Researcher: The target is a cupin from an unclassified Chloroflexota organism: MLVQAVEPVIYEDIEALIKDIPPESIVSRTILKTEYGNVTLFGFDAGQSLSEHTSTRPAIMHFLRGEATVTLDEQVVDARPGTWIHMAAGQKHGILARTTVVMLLLLFNATE

The starting binder is an antibody Fv, numbered sequentially along each chain: VH: EVQLVESGGGLVQPGGSLRLSCAASGFTIRYYEMHWVRQAPGKGLEWVASIDQDIGMKYYADSVKGRFTISADTSKNTAYLQMNSLRAEDTAVYYCAREDYSEALDYWGQGTLVTVSS VL: DIQMTQSPSSLSASVGDRVTITCRASQSIYSNLAWYQQKPGKAPKLLIYSASKLQSGVPSRFSGSRSGTDFTLTISSLQPEDFATYYCQQALDHPYTFGQGTKVEIK

Where do they meet?

Modeller: Heavy CDR-H1 and CDR-H2 grip the target's Thr54 to Arg57 loop and a hydrophobic patch around its Phe42 and Leu105. The light chain and CDR-H3 cover the target's Ser28 to Glu35 stretch. All structures and binding effects here come from prediction rather than measurement. Each mutant is built on the incumbent, the best design so far, and compared with it.

Researcher: What happens with heavy Y31D and D52R? Tyr31 rests on the target's Thr56, and Asp52 grazes its Arg57.

Modeller: The modelled interaction gets weaker. Arg52 hydrogen-bonds to the target's Asn38 and Thr40, but Asp31 hardly reaches Thr56, and heavy Arg30 and Asp54 lose part of their hold on that loop. Lost packing, or a positive charge near Arg57, could be responsible.

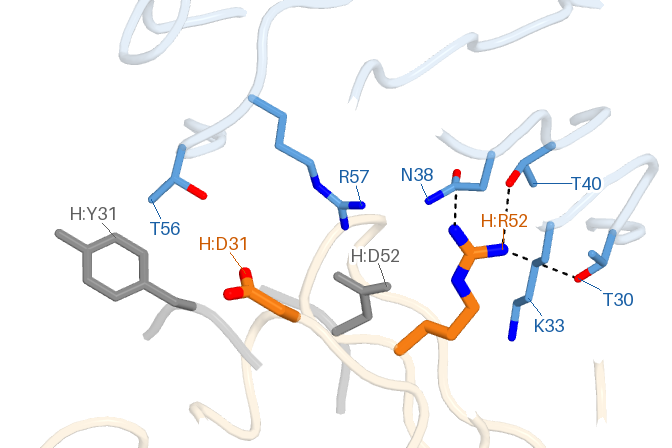
Heavy D52R and Y31D near target Asn38, Thr40, Thr56 and Arg57, with old side chains gray, new ones orange and target residues blue. Each close-up shows one of several predicted models, with close polar atoms joined by dashes; the text counts only contacts that most of the models share.

Researcher: And heavy E103Y with light N32Y? Glu103 hydrogen-bonds to the backbone of target Glu35, while Asn32 brushes target Lys33.

Modeller: The modelled interaction stays about level. Both tyrosines pack on Lys33, with Tyr103 bonding to the target's Thr34 backbone and Tyr32 to its Lys33 backbone. These gains may only offset the lost bond.

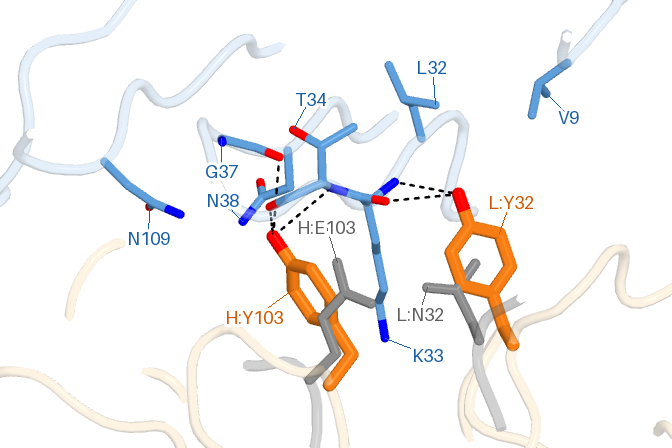
Heavy E103Y and light N32Y beside target Lys33 and Thr34.

Researcher: Heavy Ser102 has no steady contact, and light Ala91 bonds through its backbone to target Lys33. What about heavy S102A with light A91I?

Modeller: This pair strengthens the modelled interaction and becomes the incumbent. Ala102 packs against the target's Thr34 and Glu35, and Ile91 keeps the backbone bond. The added packing may help, or isoleucine may steady CDR-L3; this mutant cannot separate them.

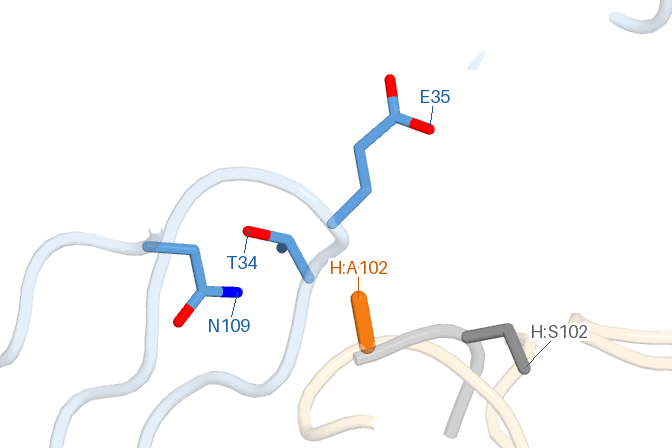
Heavy S102A beside target Thr34 and Glu35.

Researcher: How do heavy D52G and light N32V fare? The old residues only skim the target's Arg57 and Lys33, respectively.

Modeller: The modelled interaction gets much weaker, with no reliable binding arrangement. Such faint contacts don't explain that. Glycine might loosen CDR-H2, or valine might fit poorly where a polar side chain sat.

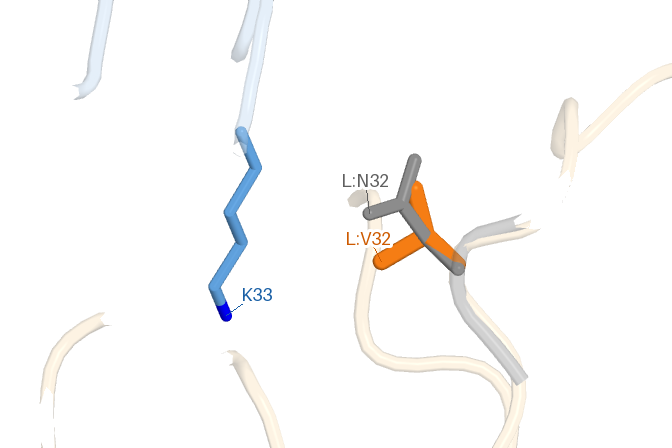
Light N32V near target Lys33, with the mutant overlaid on the earlier design's pose.

Researcher: Take light Y30W and N32R. Tyr30 lies against target Val9, and Asn32 is just within reach of target Lys33.

Modeller: The Fv can no longer be placed with confidence, and the modelled interaction is far weaker. Tryptophan may crowd the site, or arginine may repel Lys33.

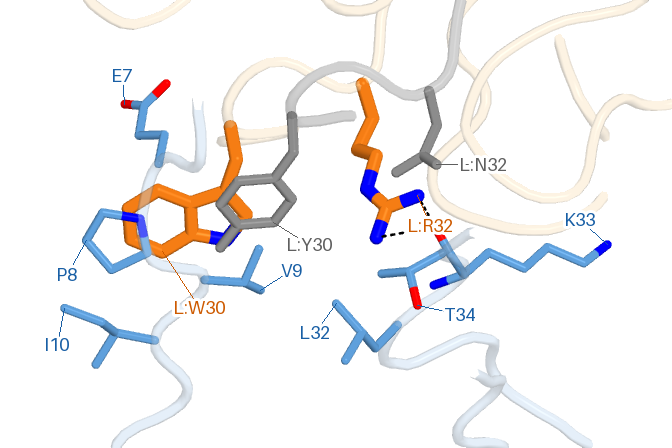
Light Y30W and N32R near target Val9 and Lys33.

Researcher: What of heavy Y31T and D54Y? Tyr31 packs on target Thr56. Asp54 hydrogen-bonds to the target's His53 and Thr56, packs on Ser55 and Thr56, and forms a salt bridge with Arg57.

Modeller: The modelled interaction weakens sharply, leaving no trustworthy pose. Tyrosine cannot reproduce aspartate's compact, charged network, a likely cause, though the threonine may contribute.

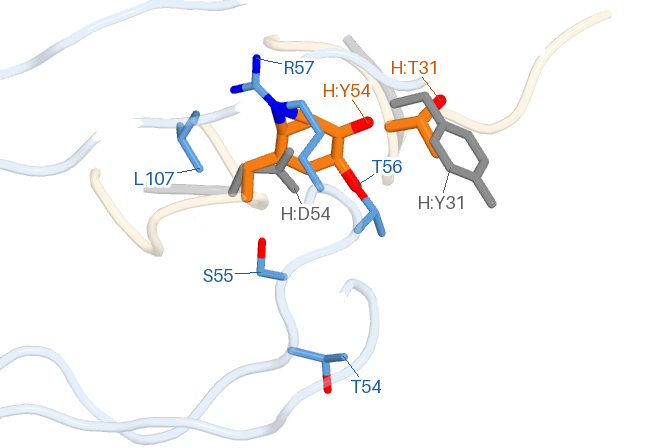
Heavy D54Y and Y31T by target Ser55, Thr56 and Arg57.

Researcher: And light I91V alone, where isoleucine's backbone bonds to target Lys33?

Modeller: There is little difference in the modelled interaction, so Ile91 stays. Valine keeps the same bond, as expected of a main-chain contact.

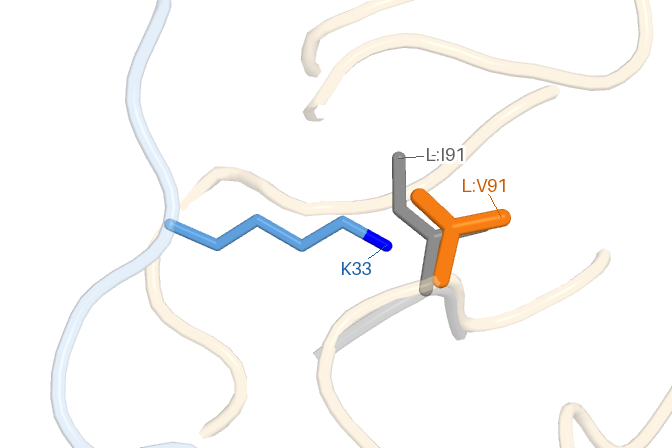
Light I91V beside target Lys33.

Researcher: Light Leu92 packs on target Thr30 and bonds to it through the backbone. What does L92H do?

Modeller: It makes the modelled interaction much weaker. His92 retains the bond but loses the packing, and heavy Asp54 loses its backbone bond to target His53. Leucine's nonpolar shape appears to matter for seating the Fv.

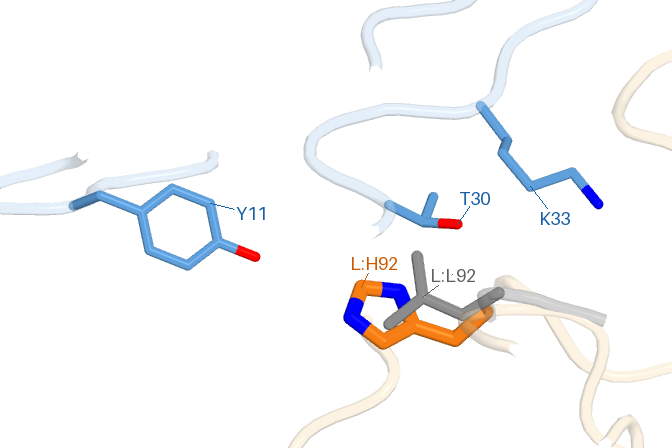
Light L92H near target Tyr11, Thr30 and Lys33.

Researcher: Consider heavy Y31V with D54G, replacing the ring on target Thr56 and the aspartate that engages target His53 and Ser55 to Arg57.

Modeller: The modelled interaction weakens. Val31 still packs on Thr56, but Gly54 keeps only the backbone bond to His53. Heavy Arg30, heavy Ile55 and light Leu92 also shed contacts. The missing carboxylate is the likelier cause, since it held the loop through both charge and hydrogen bonding.

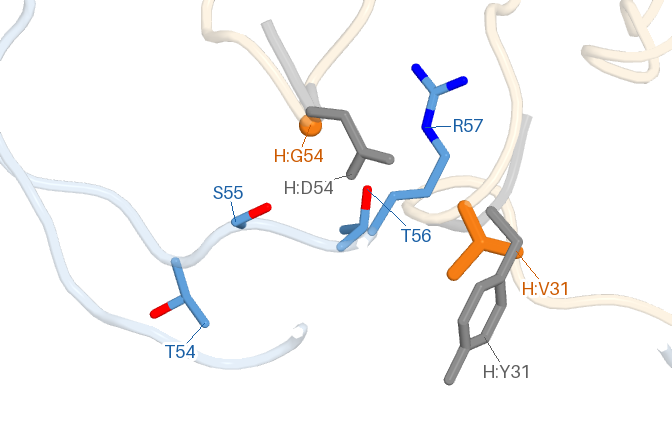
Heavy D54G and Y31V along target Thr54 to Arg57.

Researcher: What about light Y30Q, at the tyrosine resting on target Val9?

Modeller: The modelled interaction gets stronger, making this the incumbent. Gln30 still packs on Val9 and adds a hydrogen bond to the target's Ile31 backbone. Light Asn32 now bonds to the Lys33 backbone, although heavy Ile55 leaves target Leu107. A slim, flexible amide probably reaches the strand's backbone better than a ring does.

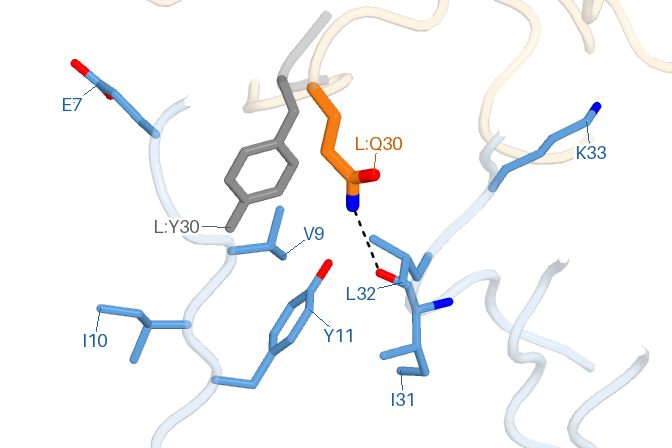
Light Y30Q near target Val9, Ile31 and Lys33.

Researcher: How about heavy Y101N with light D93I? Tyr101 now leans on target Arg57. Asp93 packs on the target's Arg29 and Thr30, hydrogen-bonding to the threonine's side chain and backbone.

Modeller: A weaker modelled interaction results. Asn101 makes only glancing contacts, and Ile93 keeps just the Arg29 packing. Isoleucine's side chain cannot hydrogen-bond, which may explain the decline, though the lost ring could also count.

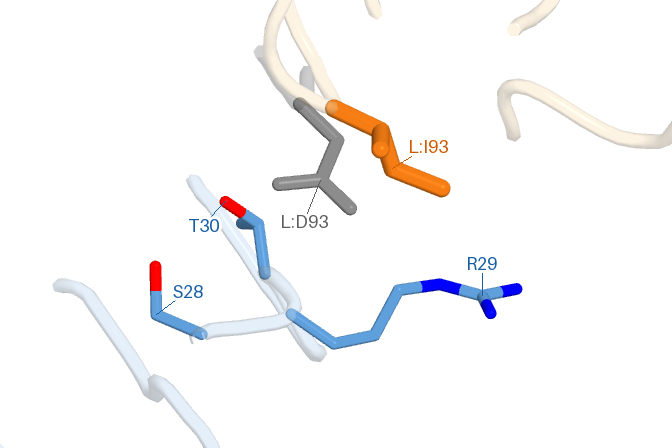
Light D93I beside target Ser28, Arg29 and Thr30.

Researcher: In this incumbent, heavy Ala102 has no steady contact. What does reversing it with A102S do?

Modeller: The modelled interaction is essentially unchanged, and alanine stays. Ser102 packs on the target's Lys33 and Thr34 and bonds to the Thr34 backbone. Either small residue seems acceptable, which hints that light A91I mattered more in the earlier pair.

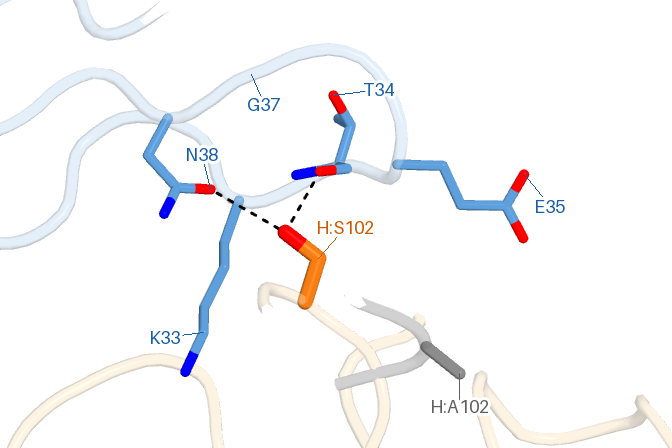
Heavy A102S near target Lys33, Thr34 and Glu35, with the old binder overlaid on the new pose.

Researcher: And heavy I55V with Y101N? Ile55 sits on the target's Phe42 and Leu105, and Tyr101 on its Arg57.

Modeller: The modelled interaction holds roughly steady, so neither is kept. Val55 preserves the hydrophobic packing and adds a backbone bond to target His53, while Asn101 only grazes target Thr34. Heavy Met57 gains contact with target Leu50, and heavy Tyr59 loses its bond to target Ser28. Tolerance of Y101N here points to light D93I as the earlier problem, unless valine is compensating.

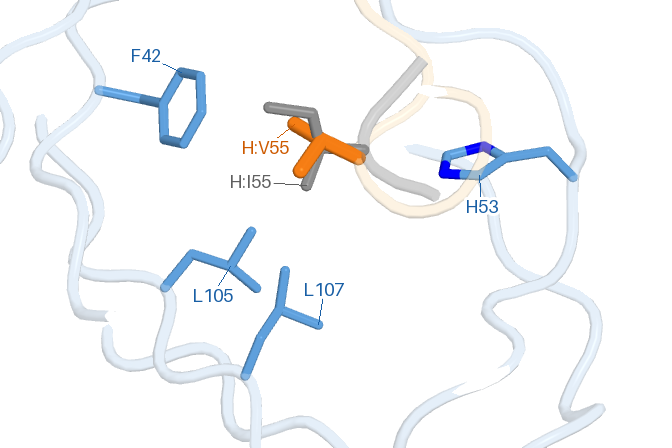
Heavy I55V among target Phe42, His53, Leu105 and Leu107.

Researcher: What comes of heavy G56A with E103K? Gly56 skims the target's Leu50 and His53, and Glu103 now lacks a steady contact.

Modeller: The modelled interaction grows stronger, and this mutant takes over as incumbent. Ala56 only brushes Leu50 and Lys103 has no steady partner, so their own contacts don't explain it. Elsewhere, light Gln30 gains a bond to the target's Lys33 backbone and light Asn32 packs on that lysine, while heavy Asp54 loses its His53 bond. Alanine may stiffen CDR-H2, or the charge reversal may suit target Glu35.

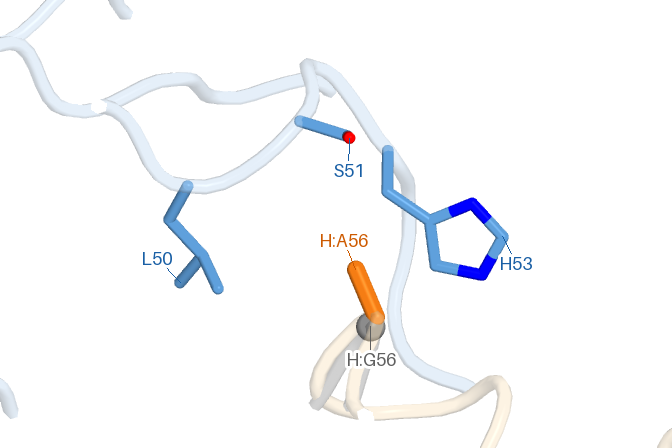
Heavy G56A near target Leu50, Ser51 and His53.

Researcher: Heavy Ala102 now packs on target Glu35, and light Leu92 packs on and bonds to target Thr30. What about heavy A102H with light L92T?

Modeller: The modelled interaction becomes far weaker. His102 finds no steady contact, Thr92 scarcely reaches the target's Arg29 and Thr30, and light Gln30 and Asn32 lose their bonds to the Lys33 backbone. As with L92H, removing leucine may unseat the light chain, though the bulkier His102 could share the blame.

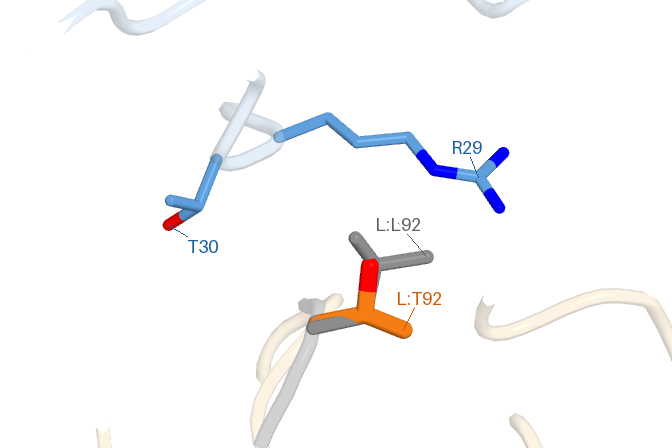
Light L92T near target Arg29 and Thr30, with the old binder overlaid on the new pose.

Researcher: And heavy A56I, where alanine just brushes target Leu50?

Modeller: That leaves the modelled interaction much as it was, and alanine remains. Ile56 packs on the target's Leu50 and His53, but heavy Ile55 comes off target Leu105, so the gain and loss may cancel.

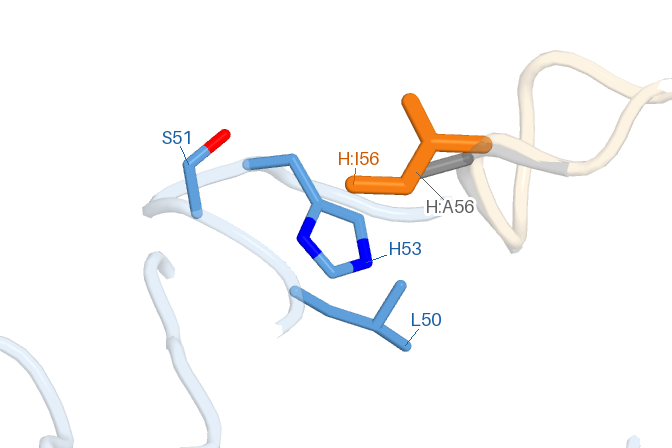
Heavy A56I beside target Leu50, Ser51 and His53.

Researcher: Which design is best overall?

Modeller: The incumbent carrying heavy G56A, S102A and E103K with light Y30Q and A91I. Its modelled interaction is far stronger than the starting design's, and its interface is predicted with confidence: VH: EVQLVESGGGLVQPGGSLRLSCAASGFTIRYYEMHWVRQAPGKGLEWVASIDQDIAMKYYADSVKGRFTISADTSKNTAYLQMNSLRAEDTAVYYCAREDYAKALDYWGQGTLVTVSS VL: DIQMTQSPSSLSASVGDRVTITCRASQSIQSNLAWYQQKPGKAPKLLIYSASKLQSGVPSRFSGSRSGTDFTLTISSLQPEDFATYYCQQILDHPYTFGQGTKVEIK

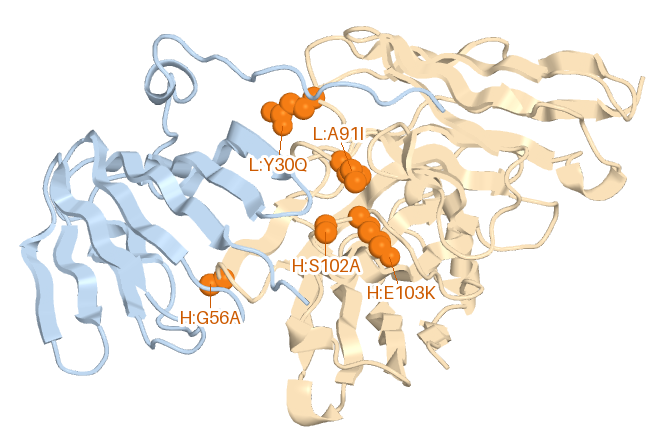
The whole final complex, with the target pale blue, the binder pale orange and side chains that differ from the start as orange spheres.

Researcher: So what does this target want from a binder?

Modeller: The predictions favor a firm hold on two regions. At the target's Thr54 to Arg57 loop, they favor aspartate at heavy 54, supported by heavy Arg30 and Tyr31, with isoleucine or valine at heavy 55 covering target Phe42 and Leu105. Along the target's Arg29 to Lys33 strand, they favor leucine at light 92, aspartate at light 93 and amides at light 30 and 32 that reach the backbone. Heavy Glu99 and light Tyr96 also hold Lys33, though neither is varied. Isoleucine or valine suits light 91, and a small residue suits heavy 102.

The predictions disfavor replacing light Leu92 and, with less certainty because those changes come in pairs, removing heavy Asp52, heavy Asp54 or light Asp93, or putting valine or arginine at light 32. Extra contacts from larger side chains do not by themselves strengthen predicted binding.